Binder substitutions on a basic groove of a bacterial NTPase, explained one at a time

The target is an NTPase from a Bacillota bacterium, possibly one domain of a longer protein. Its sequence contains GPKHVGKST, which matches the phosphate-binding loop common in NTPases. Every structure and every outcome below was computed; nothing was measured in a lab.

Target sequence: MNMRRNLFLTGPKHVGKSTALFSALLKFPVTLGGFRVDRVFEGRRLRAFRIIDLDTSSSADISTARKGGWDIHLEAFETVGAEAVRRGIRSADLVVMDELGRFELRAYGFRQAVTDALDSPVPVVGVLKEDDNPFLKEIRSRDDTEILEVTEESRDDIRRYVEDWLSRVLAEK

The site combines two kinds of surface. Strands supply the basic residues R39, R45, R47 and K67, and loops add K13, H14, R44, R102 and K129. Among them sit greasy and aromatic side chains: F41, L46, F49, W70, I72 and F103. A binder here meets a lot of positive charge with hydrophobic patches in between.

The binder is an 83-residue minibinder, and this was the first parent.

Starting binder sequence: GKYFVLKYKGKDYKVNIPQEGPKPTEEELMIGISSLYDVVDDIDDSDDDEADIILELWDGDNLKSHVYASFEDFDDALEEVLA

Co-folded model of the target and the binder:
């Protein structure tokens, strides 16, 4: 049985997937590549989603709020996001992708960088939004990629699973 | 302590606001708000953006505020329930 070198958490967002992931990562003092997406608030109102390069802290808004929706900024994916991933392939112990969703569907350079990371020998760990789009479907279908469903009932077990997974993939380097 | 309840299609979603003292700090409130957006993101039905919601703010057994809204107006409802 081949060990899969890529792992994504999926499931409801409110059960704490990102918290479990980053809590597990704290135990491993390795060089992280890749990115995190954060909510940006103006006061108490959600204004934007921001992609942040985990290596350099470079950031850009991938979307900004407007009445009834979001203005999507593909250039943030194509610059900050893609470089965070590409640099991770070149020089990181582990590439993090938190979270892949639906805003990036037309960011073809970024999507290629993601695919290149999944194809690379560098392990990838991340979070996939529960969305039925062709980009995320392709990732879920990969033979080298494990998808782990997180529920409220399994959250503590998932943190331990991620820690054990990290221990195995990082030891094999 | 304080918490939100979001009511949607007959189900209640409780979201705690961290609170060490007698009132949440702004930082603690923002953690609660972020958690509430996690619930909203999970339950958002793309087929029915106009579905009704009730957003409530509680303190223990005391209902402090509530707002009737649709999902598309959630941001305004959140601002109102905290006003």
């Amino acid at each position: 049985m081949n060990m899969r070198r890529n792992l994504f958490l999926t499931g409801p967002k409110h059960v704490g997937k990102s918290t479990a992931l980053f809590s597990a990562l704290l135990k491993f003092p390795v060089t992280l590549g890749g990115f995190r997406v954060d909510r940006v608030f103006e006061g108490r109102r959600l204004r934007a989603f921001r992609i942040i390069d985990l290596d350099t802290s470079s950031s850009a808004d991938i979307s900004t709020a407007r009445k009834g929706g979001w203005d999507i900024h593909l250039e943030a994916f194509e610059t900050v996001g893609a470089e965070a991933v590409r640099r991770g392939i070149r020089s990181a112990d582990l590439v993090v992708m938190d979270e892949l969703g639906r805003f990036e569907l037309r960011a073809y350079g970024f999507r290629q960088a993601v695919t290149d990371a999944l194809d690379s020998p560098v392990p990838v760990v991340g979070v996939l939004k529960e969305d039925d789009n062709p980009f995320l479907k392709e990732i879920r279908s990969r033979d080298d990629t494990e998808i782990l469903e997180v529920t409220e009932e399994s959250r503590d077990d998932i943190r331990r699973y991620v820690e054990d997974w990290l221990s195995r993939v990082l030891a094999e380097k | 302590g304080k918490y939100f309840v979001l009511k949607y299609k007959g189900k209640d979603y409780k979201v705690n606001i961290p609170q060490e003292g007698p009132k949440p700090t702004e930082e603690e409130l923002m953690i609660g708000i972020s958690s509430l957006y996690d619930v909203v993101d999970d339950i958002d039905d793309s087929d029915d953006d106009e579905a009704d919601i009730i957003l409530e703010l509680w303190d223990g057994d005391n209902l402090k505020s509530h707002v009737y809204a649709s999902f598309e107006d959630f941001d305004d409802a959140l601002e109102e329930v905290l006003a």

Two binder helices faced the target in the model. On the first, E26 formed a salt bridge with R44, M30 and I33 packed against F41 and R44, and Y37 lay on R39, F41 and L46. Further along, D38 and D41 paired with R39, while D42 hydrogen-bonded at K13 and H14. On the second helix, D76 and E79 formed salt bridges with R45.

1. Candidate 1 combined four binder substitutions: E26D, D41H, D75T and D76R. Computed binding went down sharply, and the parent was kept. In the parent, E26 paired with R44, D41 with R39 and D76 with R45, while D75 only grazed R45. The model could not place the new side chains reliably. Three of the four substitutions removed negative charge facing arginines, which probably hurt, but the set can't say which mattered most.

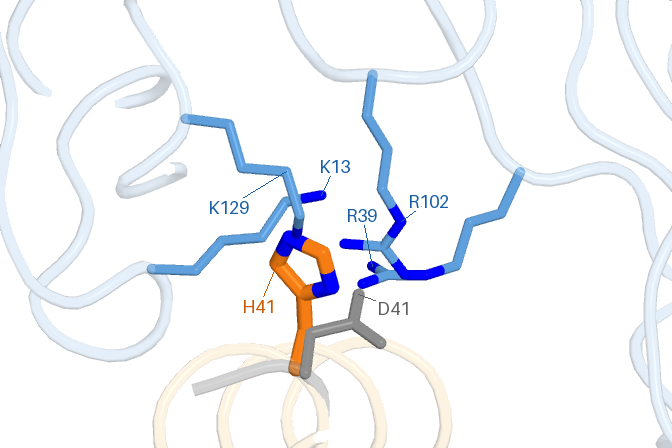
Close-up of D41H laid onto the earlier design's pose, with the old side chain gray, the new one orange and target residues K13, R39, R102 and K129 blue. The close-ups each come from a single predicted structure, whose polar contacts are dashed; a bond that most other predictions lack is treated as absent in the text.

2. Candidate 2 carried D38Y, V39T, D42L and E79G. It was predicted to bind far more weakly, so the parent stayed. D38 had packed on K13 and H14 and paired with R39; V39 had touched H14; D42 had hydrogen-bonded at K13 and H14; E79 had held R45. No trustworthy placement came back for the variant. Three acids vanished from a basic surface at once, a likely handicap, though the blame can't be divided among them.

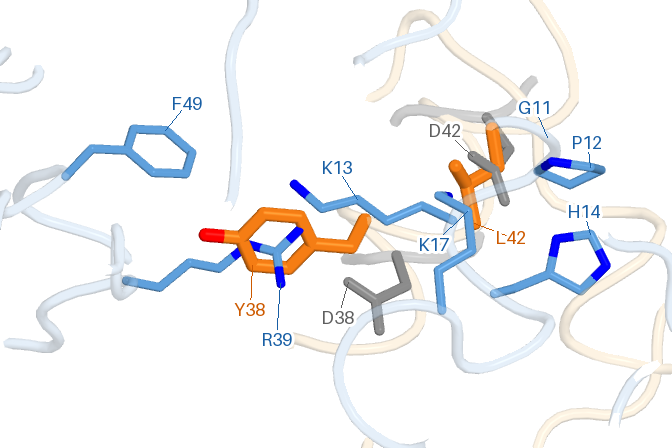
Close-up of D38Y and D42L laid onto the earlier design's pose, with target residues G11, P12, K13, H14, K17, R39 and F49.

3. Candidate 3 made one substitution, D38H. Predicted affinity fell a long way, and the parent was unchanged. This aspartate, midway along the first helix, had packed on K13 and H14 and formed a salt bridge with R39. Histidine is neutral or partly positive, so it could not replace that negative charge. That is the probable reason the binder lost its dependable modelled position.

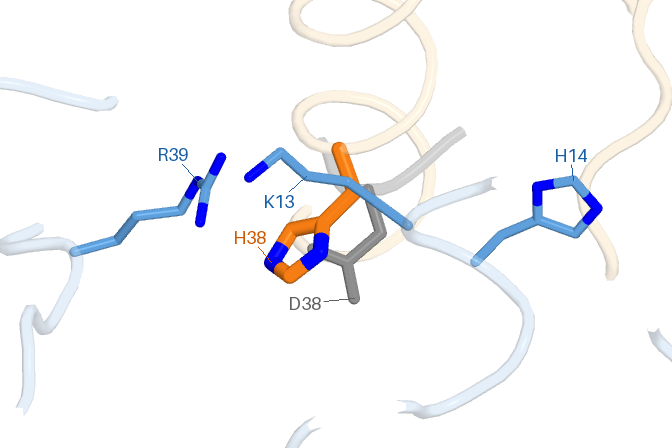
Close-up of D38H, with target residues K13, H14 and R39.

4. Candidate 4 tested D42I. Computed binding stayed level, and the parent was retained. D42 had packed on P12 and K13 and hydrogen-bonded at K13 and H14; I42 did little more than graze E130. Elsewhere, D41 gained salt bridges with R102 and K129, and Y37 gained a hydrogen bond to the backbone of L46, while I33 lost F41 and Y37 lost R39. The new charge pairs may have offset what position 42 gave up.

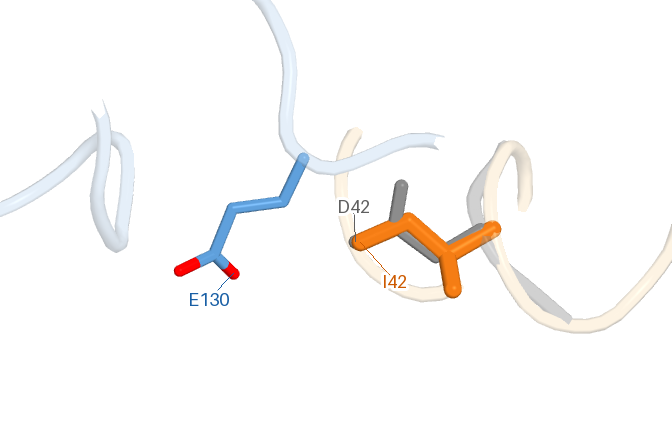
Close-up of D42I, with the old binder laid onto the new pose and target residue E130.

5. Candidate 5 replaced the first helix's tyrosine with methionine, Y37M. The modelled interaction got much weaker, and the parent remained. Y37 had lain across R39, F41 and L46, a mix of basic, aromatic and greasy surface. Methionine is also hydrophobic but has neither an aromatic ring nor a hydroxyl. One or both probably mattered, since the variant had no reliable pose from which to read new contacts.

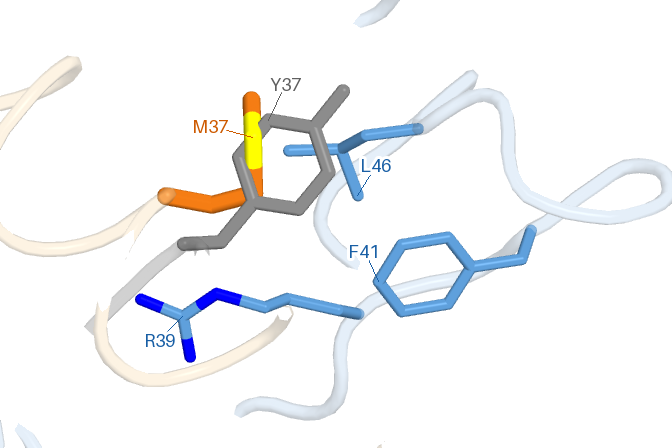
Close-up of Y37M, with target residues R39, F41 and L46.

6. Candidate 6 returned to position 42 with D42E, which keeps the charge and lengthens the side chain. Predicted affinity was essentially unchanged, and the parent stayed. E42 still packed on K13 but lost the hydrogen bonds at K13 and H14, and its charge came near that of E130. D41 exchanged its salt bridge with R39 for one with R102. An acid near K13 suits the charge there, but repulsion from E130 may have cancelled the benefit.

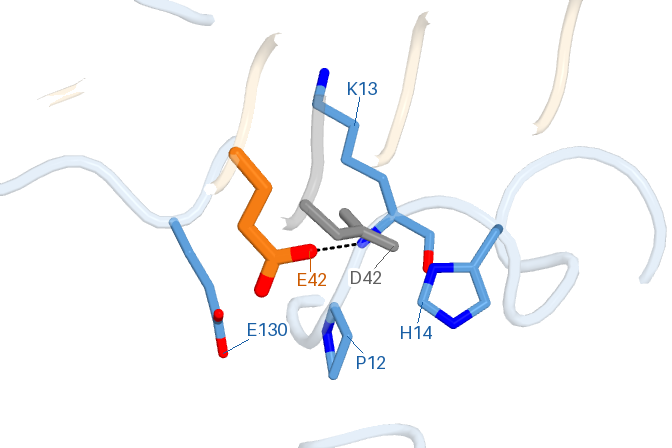
Close-up of D42E, with target residues P12, K13, H14 and E130.

7. Candidate 7 carried I33N. It was predicted to bind far more weakly, and the parent was kept. I33 had packed on F41 and on R44 from the first helix. Asparagine is polar and offers much less greasy surface, a plausible reason for the loss. The model gave no dependable contacts for N33.

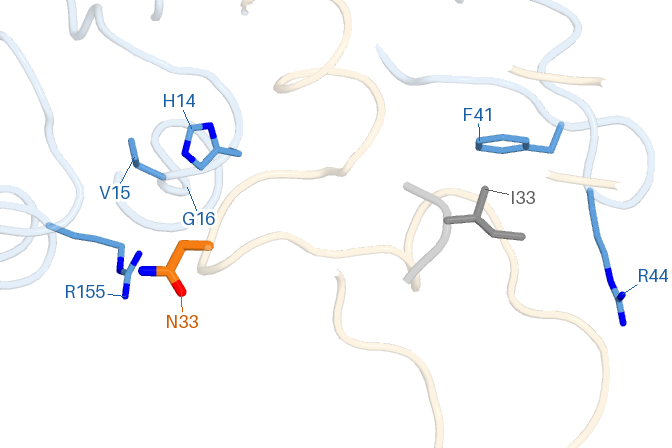
Close-up of I33N laid onto the earlier design's pose, with target residues H14, V15, G16, F41, R44 and R155.

8. Candidate 8 tried D41E. The predictions showed no real difference, and the parent held. D41 had paired with R39. E41 instead formed salt bridges with R102 and K129, packed on F103, and made a hydrogen bond to R102 through its own backbone. Meanwhile L29 lost R44, I33 lost F41 and Y37 lost R39. The charge found new basic partners, and those gains and losses seem to have roughly balanced.

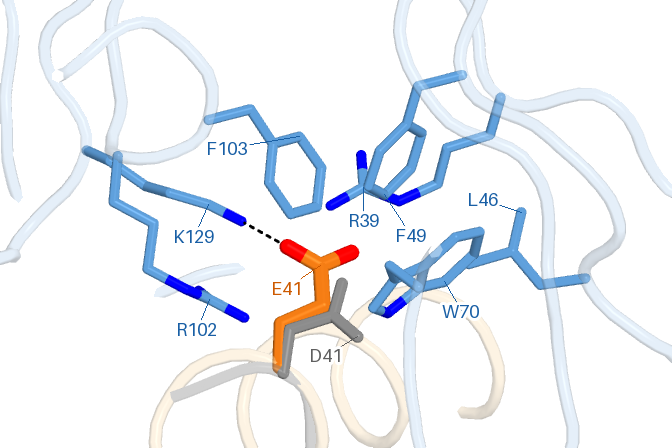
Close-up of D41E, with the old binder laid onto the new pose and target residues R39, L46, F49, W70, R102, F103 and K129.

9. Candidate 9 joined E26N, L29F, D38W and L82F. Computed binding dropped heavily, and the parent was unchanged. E26 had paired with R44, L29 had packed on R44, D38 had paired with R39, and L82 had only brushed R44. None of the replacements could be placed with confidence. Two acids gave way to uncharged side chains on a basic surface, which likely contributed, but the effects of the four can't be separated.

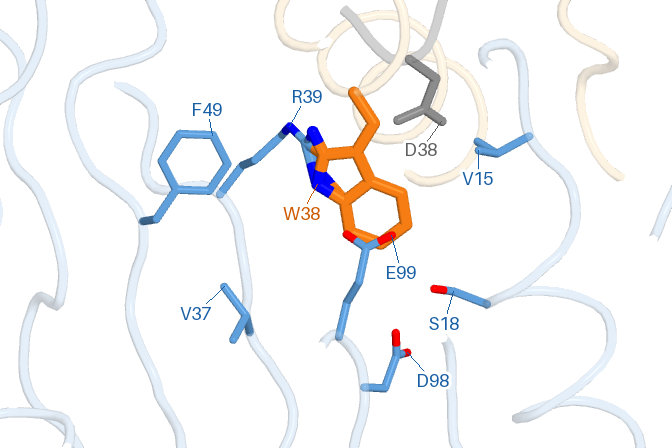
Close-up of D38W, with target residues V15, S18, V37, R39, F49, D98 and E99.

10. Candidate 10 changed only E26, to arginine: E26R. The modelled interaction became much weaker, and the parent stayed. E26 sits near the start of the first helix, where it formed a salt bridge with R44. Arginine puts a positive charge where a negative one had been, so repulsion from R44 is the likely cause. The variant's own contacts could not be read reliably.

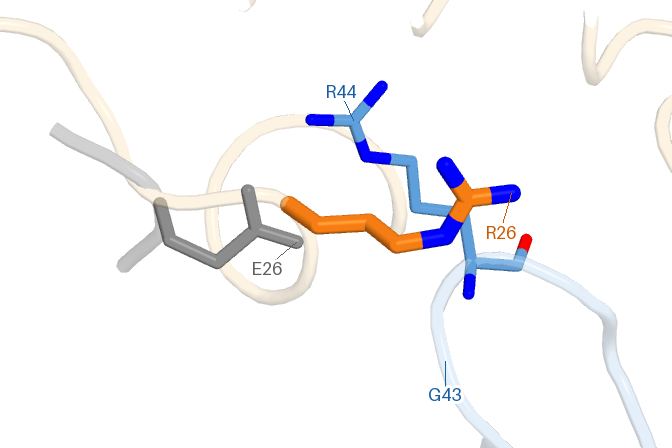
Close-up of E26R laid onto the earlier design's pose, with target residues G43 and R44.

11. Candidate 11 carried L78E, on the second helix. Predicted affinity fell steeply, and the parent was retained. L78 had only skimmed R44, so little direct contact was at stake. An acid near arginines might have been expected to help, and the contacts do not explain why it didn't.

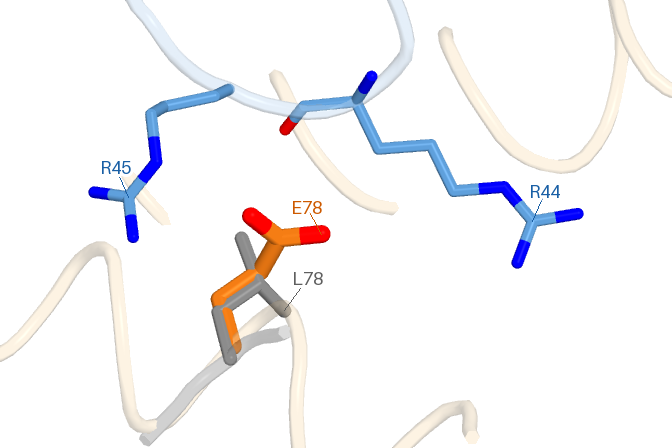
Close-up of L78E laid onto the earlier design's pose, with target residues R44 and R45.

12. Candidate 12 put isoleucine at position 41, D41I. Computed binding went up, and this candidate became the new parent. The salt bridge between D41 and R39 was gone. I41 packed on F49, W70 and F103, and its backbone hydrogen-bonded to R102. D42 also gained a salt bridge with K13. A greasy side chain suits that aromatic cluster, which probably outweighed the lost charge pair.

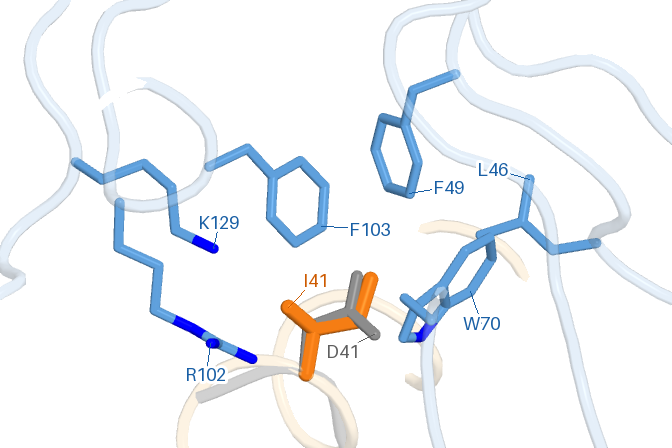
Close-up of D41I, with the old binder laid onto the new pose and target residues L46, F49, W70, R102, F103 and K129.

13. Candidate 13 added I31L to that parent. Predicted binding barely moved, and the parent stayed. I31 had no steady contact with the target, and L31 only brushed H14, while S35 began to pack on H14. Swapping one greasy side chain for another of the same size changed little chemically, which fits the flat result.

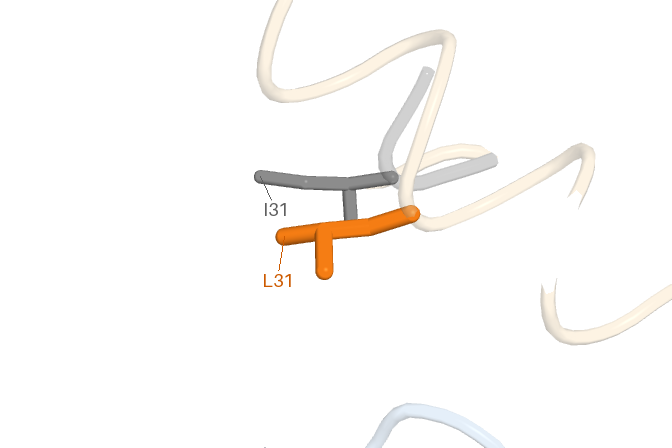
Close-up of I31L, with no target residue close enough to be drawn.

14. Candidate 14 combined P22E, I31L, S35D and E79D. It was predicted to bind more tightly, and all four substitutions were carried forward in the new parent. D35 packed on K13 and H14 and hydrogen-bonded to H14, where S35 had only grazed them. L31 now packed on H14 and hydrogen-bonded to it through its backbone. D79 kept the salt bridge with R45, and E22 touched nothing steadily. The added acid beside K13 and H14 is a reasonable explanation, but S35D was never tested alone.

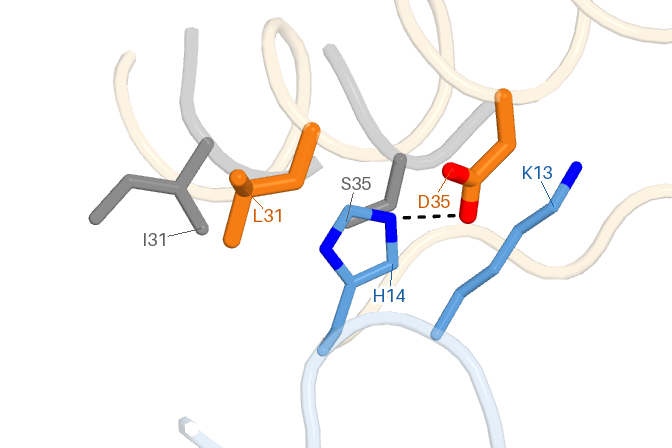
Close-up of S35D and I31L, with target residues K13 and H14.

15. Candidate 15 revisited position 78 with L78Q. Computed binding was about the same, and the parent was kept. Q78's side chain hydrogen-bonded to the backbone of R44, where L78 had barely reached, and D42 gained a salt bridge with K129. Those additions brought no predicted benefit, and the contacts do not show why.

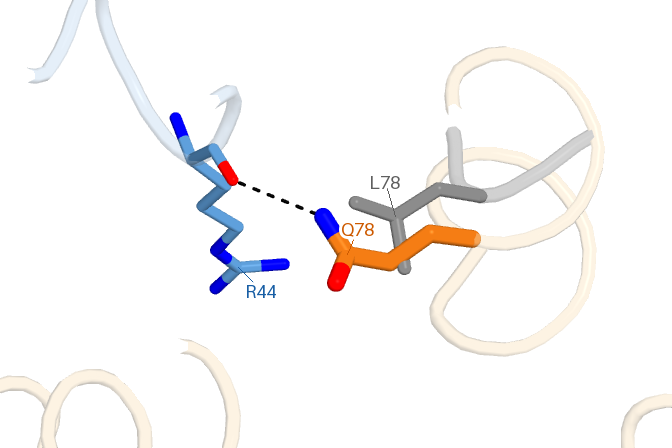
Close-up of L78Q, with target residue R44.

16. Candidate 16 carried D45L, near the end of the first helix. The modelled interaction got stronger, and this candidate became the parent. D45 had packed on R102 and formed a salt bridge with it. L45 packed on I72 and F103 instead, while D38 picked up a salt bridge with R102. Y37 lost its hydrogen bond to the backbone of L46. Greasy contact with I72 and F103 probably more than paid for the charge removed.

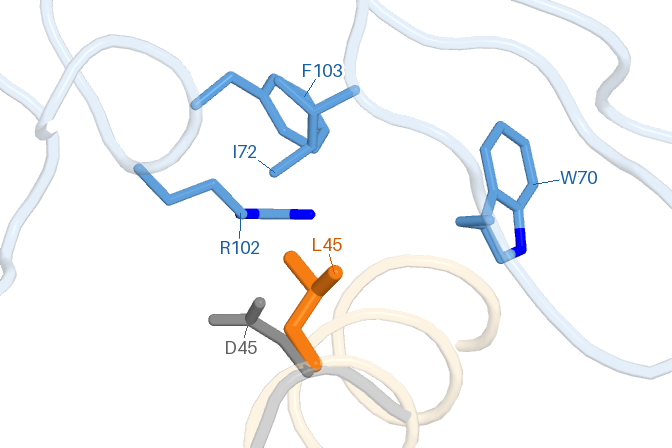
Close-up of D45L, with target residues W70, I72, R102 and F103.

Candidate 16 was the best overall, and its predicted binding was far better than the starting design's. It carries P22E, I31L, S35D, D41I, D45L and E79D.

Best binder sequence: GKYFVLKYKGKDYKVNIPQEGEKPTEEELMLGISDLYDVVIDIDLSDDDEADIILELWDGDNLKSHVYASFEDFDDALDEVLA

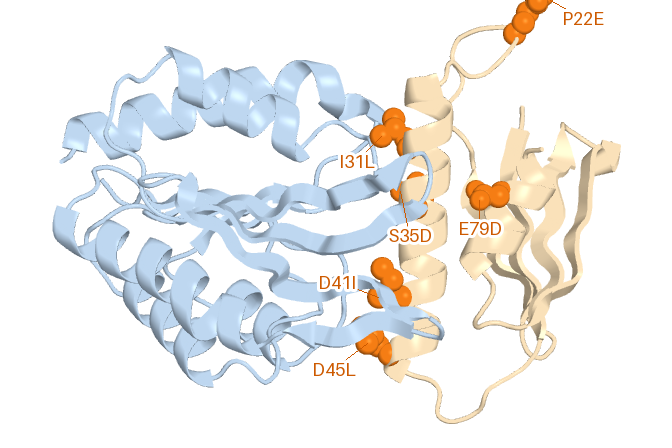
The whole final complex, with the target pale blue, the binder pale orange and the side chains that differ from the start shown as orange spheres.

What does this target want from a binder? The predictions favor acids over the basic residues and greasy side chains over the aromatic patch. Position 38 needs its aspartate, which in the best model pairs with K13, R39 and R102; histidine alone there was heavily penalized. Position 26 should not be positive, because E26 faces R44. Acids at 76 and 79 meet R45, though their replacements were only tested in groups. D35 looks useful beside K13 and H14, with the same caution.

Positions 41 and 45 favor greasy side chains, which reach F49, W70 and F103 from 41, and I72 and F103 from 45. Position 33 also favors a greasy residue over asparagine, and position 37 favors tyrosine over methionine. Position 42 tolerated both isoleucine and glutamate, so it looks forgiving. At 78, glutamine was neutral, but glutamate is best avoided, for reasons the contacts leave open.

The main things to avoid are positive charge facing the arginines and the loss of D38. Not every acid is worth keeping, though: where one sits beside the aromatic patch, the predictions favor a greasy side chain instead.